# Side-chain swaps in an antibody Fv against acyl carrier protein

The target is an acyl carrier protein from Desulfosporosinus: MFNQVVAIITKYQDANLEKIHKDSHLIHDLSLNSLEIVEMVCDLEESFGIEIPDAHISQFKTIGDILEYLDQRTHQQVLS

The starting Fv, with VH and VL each numbered sequentially: VH: QVQLQQSGPELVRPGASVKMSCKASGYTFTSKFLHWVKQRPGQALEWIGMIDPDDGETTLNQKFRGKATLNVDKSSNTAYMQLSSLTSEDSAVYYCARFDFPKAYWGQGTTLTVSS VL: DIQMTQSPASLSASVGETVTITCRASENIRIDLTWYQQKQGKSPQLLVYNANRLAEGVPSRFSGSGSGTQFSLKINSLQPEDFGGYFCQHPYSLPLTFGGGTKLEVK

In silico complex, binder last:
Amino acid sequence: MFNQVVAIITKYQDANLEKIHKDSHLIHDLSLNSLEIVEMVCDLEESFGIEIPDAHISQFKTIGDILEYLDQRTHQQVLS
Amino acid sequence: QVQLQQSGPELVRPGASVKMSCKASGYTFTSKFLHWVKQRPGQALEWIGMIDPDDGETTLNQKFRGKATLNVDKSSNTAYMQLSSLTSEDSAVYYCARFDFPKAYWGQGTTLTVSS
Amino acid sequence: DIQMTQSPASLSASVGETVTITCRASENIRIDLTWYQQKQGKSPQLLVYNANRLAEGVPSRFSGSGSGTQFSLKINSLQPEDFGGYFCQHPYSLPLTFGGGTKLEVK
């Protein structure tokens, strides 16, 4: 799951691989703007076959937040 | 362990303002949004709004614009809510909370009584 | 805003009975529906998230179901500690809104 999320995020930024971990902040660490975050969320929705509600999106700050949400929706990937 | 410790009960007069606090511990204060919720007896709970403790950005329920103001103090890991122009309709228990599903953490509540 | 209509507002039952509480959303909220238990004078406690997932430590006699606009909380074989308040909430969109609550009382 982590690698799948990172692969999607790196479409929008040439992020330093050493800065990419669950605590990485989408804006402060990865320098994503609001448009890029919306586009990234659309790619996540398509890749995982889900719809992410606006209330959850508005609270995403780190990669970890995204992973927690995806885990509660899928239940299968966090343990692998 | 995550704890949200709220300030004690308040008794205030109509027209005044009140400021209540929610001190967070057991996690990195700036990592999660804090929410505020109003509970009156016999009524559904009402979401007041949320604040990002990292930058202070707030999102308020339209019903509480002009009524509630949310702030944080990062140095003390404390969130604040101020309620202005108090009326009897503001008498309630107010909760601070984290809603980072699959978990939810609630403070113990602050009782506000507005009486003439 | 999405309105949550919860029923019944109050319910009397005996220990060992099975009860069902319902919530209806005014708009499609997919599976984004939570259930809370609240004892008198206490903070709410999460029971169910994503419509049918039990929170940690919640006994298996609790179950949630539904999607879209219709949701239910079922409590099998009521225990003495199950009496109290219950309410639903959606985290689908802002503002977050709550059902009106159900008071479950011992008959």

All structures and binding outcomes here are computed predictions, not measurements.

## Trial 1: VH K32->F and VL R30->T

This pair of swaps is predicted to weaken binding relative to the starting design. VH K32 forms salt bridges with target D65 and E68, and VL R30 forms one with target E51. Neither replacement is charged, and the variant cannot be placed reliably on the target. Lost charge pairing is a plausible cause, though either swap could be responsible.

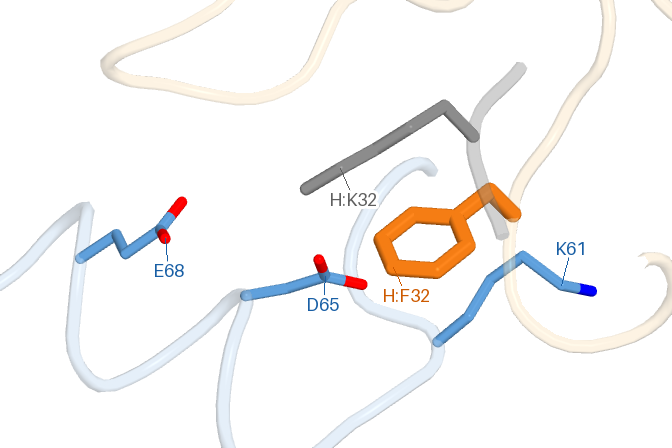
VH K32->F near target K61, D65 and E68, with the old side chain gray, the new one orange and target residues blue. Here and below, any dashes link polar atoms that lie close in one sampled model; the discussion ignores those that don't recur across predictions.

## Trial 2: VL Y49->F

Predicted binding is essentially unchanged. This framework residue only grazes target Q72, with or without its hydroxyl, so that group seems to contribute little. The starting design remains the running best.

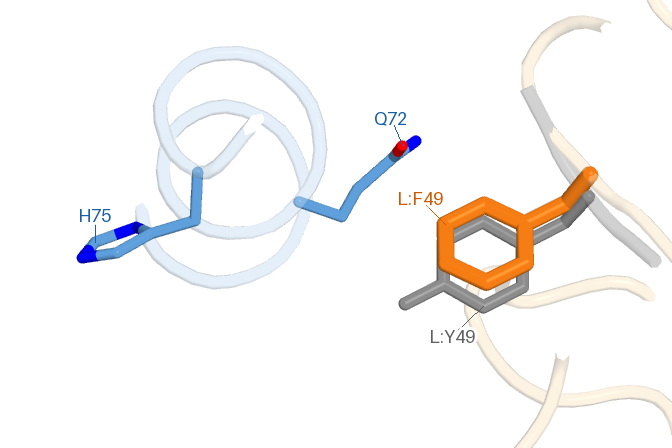
VL Y49->F with target Q72 and H75.

## Trial 3: VL P91->D and VL L94->W

The variant outperforms the starting design in silico and becomes the running best. In CDR-L3, P91 only brushes target P53, A55 and H56, whereas D91 packs against H56 and hydrogen-bonds to it through both backbone and side chain. W94 keeps the leucine's contact with target A55 and extends to S58, adding packing and a hydrogen bond.

CDR-H3 also gains contacts with target Q59 and Q72, while VH D54 loses its hydrogen bond to target H28 and VL Y92 loses those to target E51 and A55. A closer fit along the target's A55–Q59 helical stretch may outweigh the losses, but the swaps share the credit.

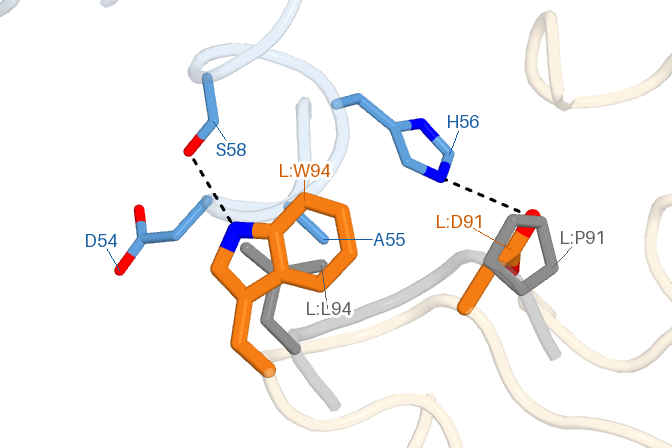
VL P91->D and L94->W with target D54, A55, H56 and S58.

## Trial 4: VH D52->S and VL Y49->I

These swaps are predicted to weaken binding sharply. VH D52 packs against target K61 and pairs with its charge, which a small, neutral serine cannot reproduce. No dependable binding mode emerges. The lost salt bridge is the likelier cause, since VL Y49 hardly reaches the target, but removing a framework aromatic could also matter.

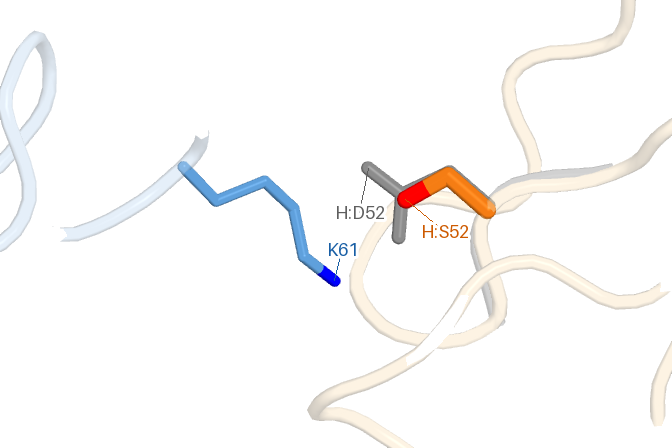
VH D52->S beside target K61, with the variant laid onto the earlier pose.

## Trial 5: VH D52->E and VH D54->W

The result underperforms the running best by a wide margin in silico. Glutamate keeps the charge at VH 52 but reaches farther, and tryptophan adds bulk at VH 54, which only skims target K61. The complex becomes too uncertain to read contacts from. This part of CDR-H2 may need an exact fit around the lysine as well as the opposite charge.

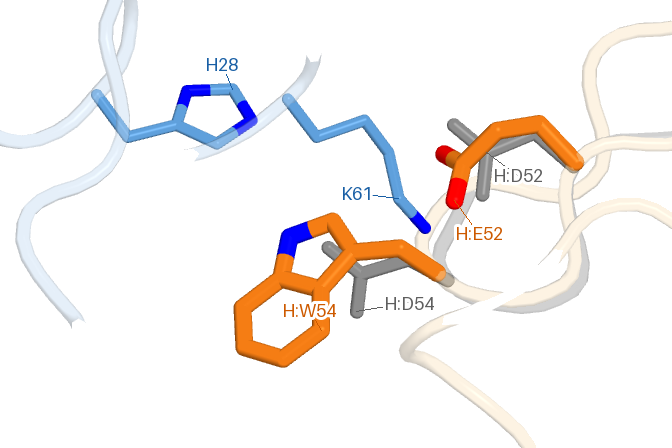
VH D52->E and D54->W with target H28 and K61, superimposed on the earlier pose.

## Trial 6: VH F101->R

On its own, this swap is predicted to weaken binding greatly. The phenylalanine in CDR-H3 lies against target H56 and Q59, and with arginine the Fv finds no settled position. A flexible, charged side chain is probably a poor substitute for a ring on this surface.

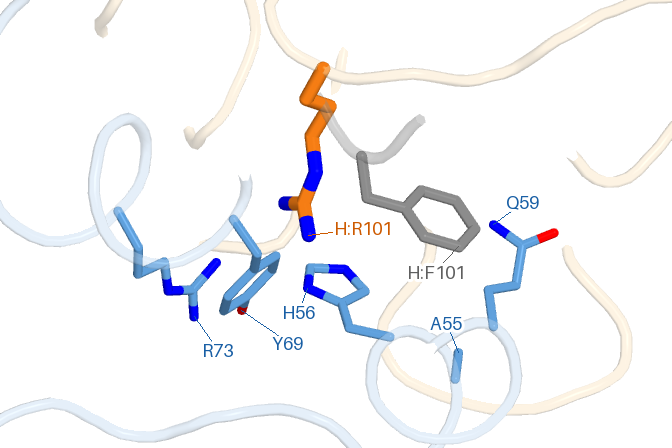
VH F101->R overlaid on the earlier pose, with target A55, H56, Q59, Y69 and R73.

## Trial 7: VL D91->L

Leucine performs about as well as aspartate in silico, and the running best keeps D91. The side-chain hydrogen bond to target H56 disappears, but the backbone one survives. L91 packs against target A55 and H56, and VL Y92 regains its bond to target E51. The carboxylate therefore looks dispensable. The backbone bond may matter more, and the original proline has no amide hydrogen to donate.

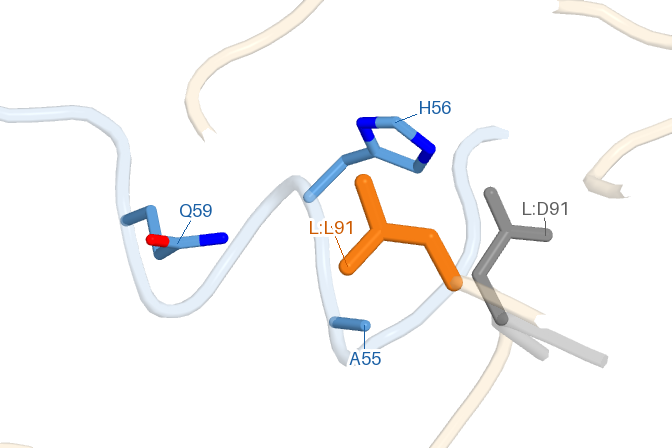
VL D91->L with target A55, H56 and Q59.

## Trial 8: VH F99->M and VL D91->N

Together these leave predicted binding about level, so neither is kept. VL N91 retains only the backbone bond to target H56, and VH M99 loses the one F99 makes to target Q59. VH H35 and F101 also let go of the target, while VH M50 and VL W94 pick up packing on Q59 and VH D54 bonds to target H28. The gains and losses seem to cancel.

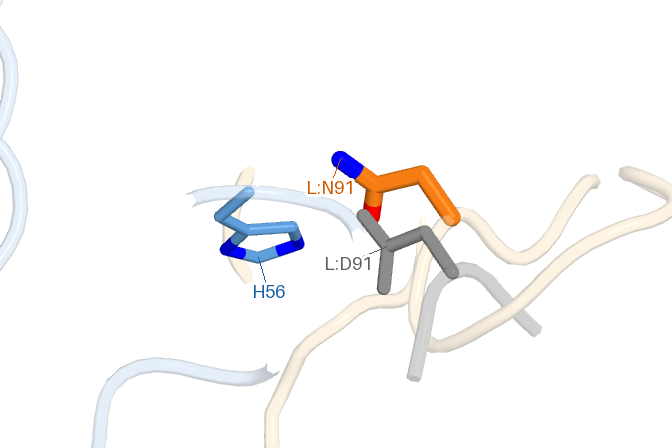
VL D91->N beside target H56.

## Trial 9: VH F101->E and VL E56->S

In silico, this variant falls far behind the running best. VL E56 has no lasting contact with the target, whereas VH F101 rests on target H56 and Q59, so suspicion falls on the lost ring. As with arginine, no reliable complex forms, suggesting that neither charge suits VH 101.

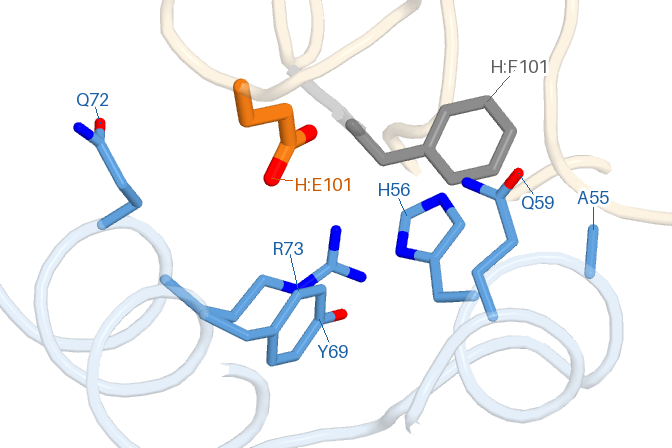
VH F101->E placed on the earlier pose, with target A55, H56, Q59, Y69, Q72 and R73.

## Trial 10: VH T30->N and VH F33->Y

Binding is predicted to weaken with these CDR-H1 swaps. VH T30 bonds to target K61 through its backbone, and F33 packs against target Q59 and K61. Both interactions could in principle survive, yet the variant's placement is uncertain. The contacts do not explain the drop.

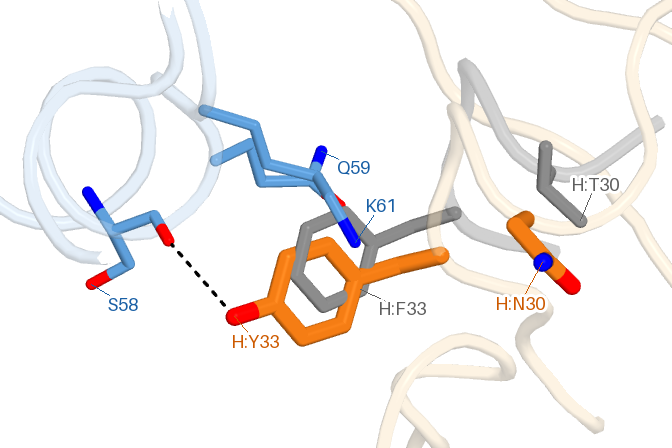
VH T30->N and F33->Y with target S58, Q59 and K61.

## Trial 11: VH F101->Y

This swap is predicted to strengthen binding and joins the running best. The ring stays on target H56 but trades Q59 for Y69 and Q72, bridging separate helical stretches of the target. Tyrosine likely suits this partly polar surface because it preserves aromatic packing while adding an uncharged polar tip.

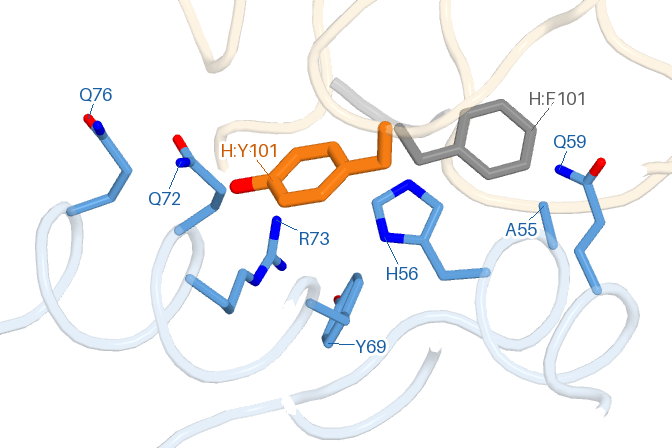
VH F101->Y with target A55, H56, Q59, Y69, Q72, R73 and Q76.

## Trial 12: VH K103->R and VL D32->F

The pair outperforms the running best in silico, and both swaps carry forward. VL D32, in CDR-L1, touches target P53 and forms a salt bridge with R73. F32 gives up that bridge and packs against P53, H56 and R73, all of which offer surfaces that suit an aromatic ring. Neither residue at VH 103 holds a steady target contact, so the added packing is the likelier explanation, although it is not tested alone.

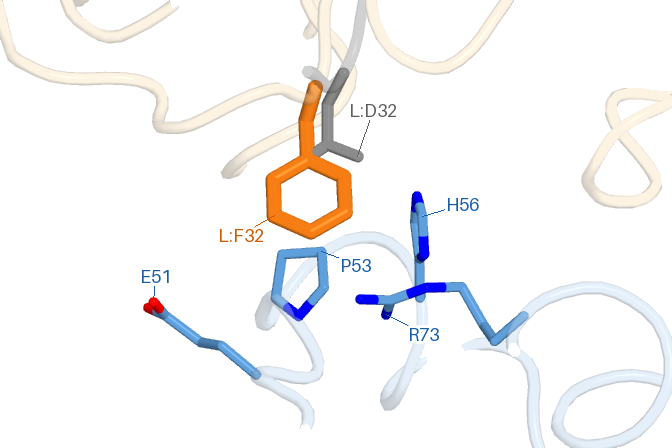
VL D32->F with target E51, P53, H56 and R73.

## Trial 13: VH F99->L and VL R53->G

Predicted binding holds steady, and the running best stands. VH L99 preserves the backbone bond to target Q59. VL G53 loses the arginine's hydrogen bond and most of its contact with target Q76. Meanwhile, VH R103 gains a salt bridge to target E68, and VH D100 no longer sits close to that acid, which may offset the loss.

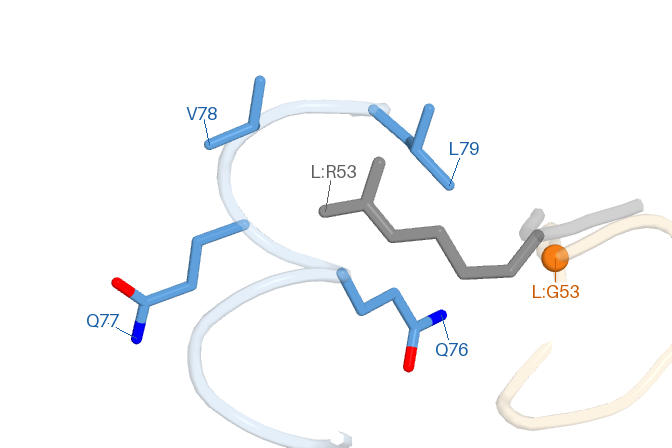
VL R53->G with target Q76, Q77, V78 and L79.

## Trial 14: VL D91->E and VL S93->D

A large loss of binding is predicted here. VL D91 fits closely against target H56, and S93 just reaches target A55. The variant has no trustworthy pose. Since VL 91 tolerates leucine and asparagine, the trouble may be the longer acid, the added negative charge near target D54, or both.

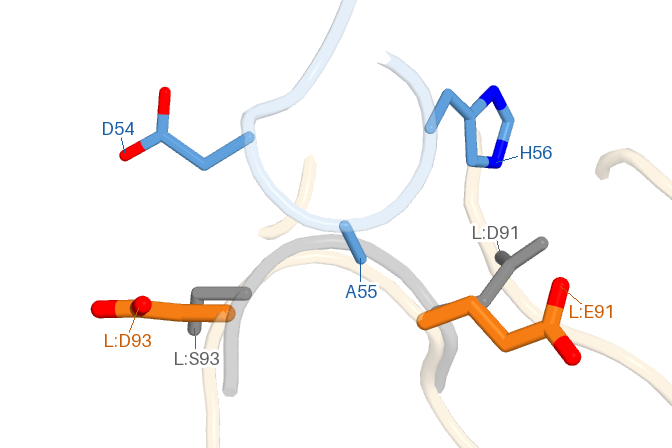
VL D91->E and S93->D with target D54, A55 and H56, laid onto the earlier pose.

## Trial 15: VH F33->Y and VL R30->Q

This combination underperforms in silico. VH Y33 keeps its packing on target Q59 and K61 and adds a hydrogen bond to the backbone of target S58. VL Q30 still touches target E51, but a neutral hydrogen bond replaces the salt bridge. The lost charge could explain the result, although VH Y33 also appears in the weaker variant of trial 10.

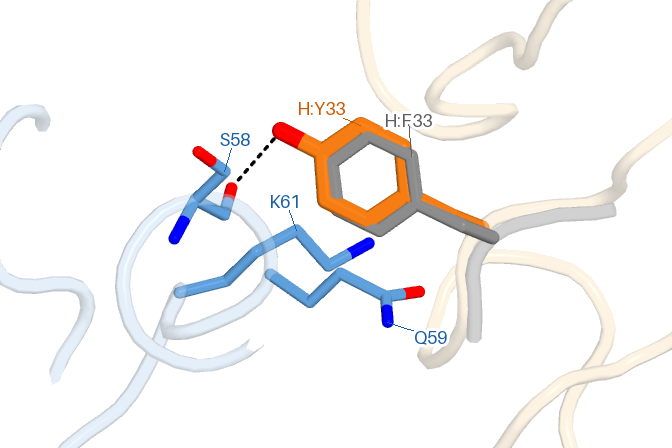
VH F33->Y with target S58, Q59 and K61.

## Trial 16: VH D100->G

The swap is predicted to weaken binding severely. Removing the aspartate relieves a like-charge approach to target E68, but VH F99 loses its bond to target Q59 and VH Y101 leaves target H56 and Y69. New contacts with Q59 and Q72 apparently cannot compensate. Glycine may loosen CDR-H3 enough to displace its useful residues.

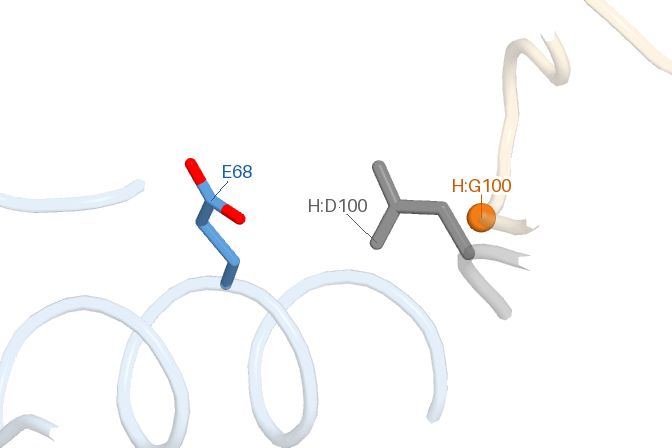
VH D100->G beside target E68.

## Trial 17: VH Y101->N and VL D91->N

The variant underperforms the running best in silico. By now VH Y101 packs against target H56, Y69, Q72 and R73 and hydrogen-bonds to Q76, whereas N101 reaches only H56. VL N91 keeps the aspartate's contacts with H56, though VL Y92 loses its backbone bonds to target D54 and A55. The missing ring is the more probable cause.

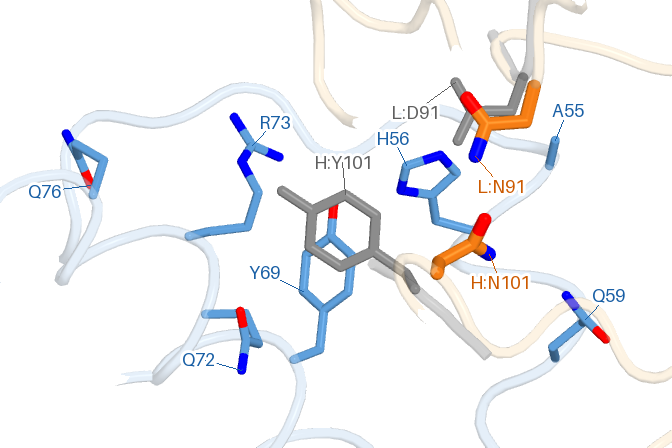
VH Y101->N and VL D91->N with target A55, H56, Q59, Y69, Q72, R73 and Q76.

## The overall best design

The best design comes from trial 12 and carries VH F101->Y and K103->R with VL D32->F, P91->D and L94->W. It far outperforms the start in silico, and its interface is modelled with confidence.

Its sequence is: VH: QVQLQQSGPELVRPGASVKMSCKASGYTFTSKFLHWVKQRPGQALEWIGMIDPDDGETTLNQKFRGKATLNVDKSSNTAYMQLSSLTSEDSAVYYCARFDYPRAYWGQGTTLTVSS VL: DIQMTQSPASLSASVGETVTITCRASENIRIFLTWYQQKQGKSPQLLVYNANRLAEGVPSRFSGSGSGTQFSLKINSLQPEDFGGYFCQHDYSWPLTFGGGTKLEVK

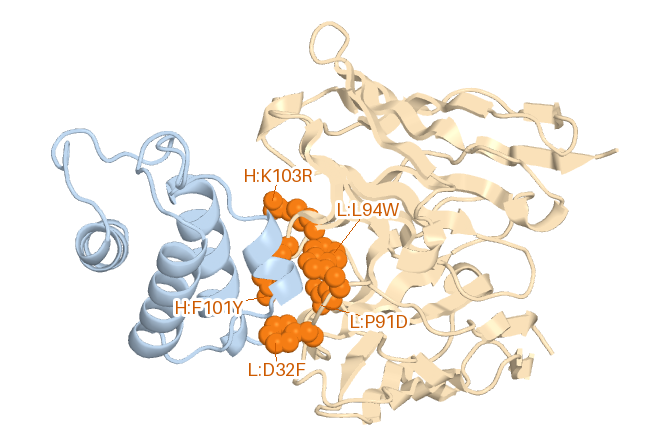
The final complex, with the target pale blue, the binder pale orange and side chains that differ from the start as orange spheres.

## What this target wants from a binder

The predictions favor aromatic packing around target H56. The clearest case is tyrosine at VH 101, which also reaches target Y69, Q72, R73 and Q76. Phenylalanine at VL 32 and tryptophan at VL 94, against target A55 and S58, each arrive in a favorable pair. VL 91 accepts aspartate, leucine or asparagine, all of which keep a backbone bond to H56.

Around this core, the predictions favor keeping VH D52 opposite target K61, VH K32 opposite D65 and E68, VL R30 opposite E51, and VH F33 on Q59 and K61, though the evidence comes from paired swaps. VL 49, VL 53 and VH 99 appear more forgiving.

The changes to avoid are charged or small side chains at VH 101, a bulkier CDR-H2 near target K61, and glutamate at VL 91 combined with aspartate at VL 93. Glycine at VH 100 is also disfavored, even though it removes an apparent charge repulsion.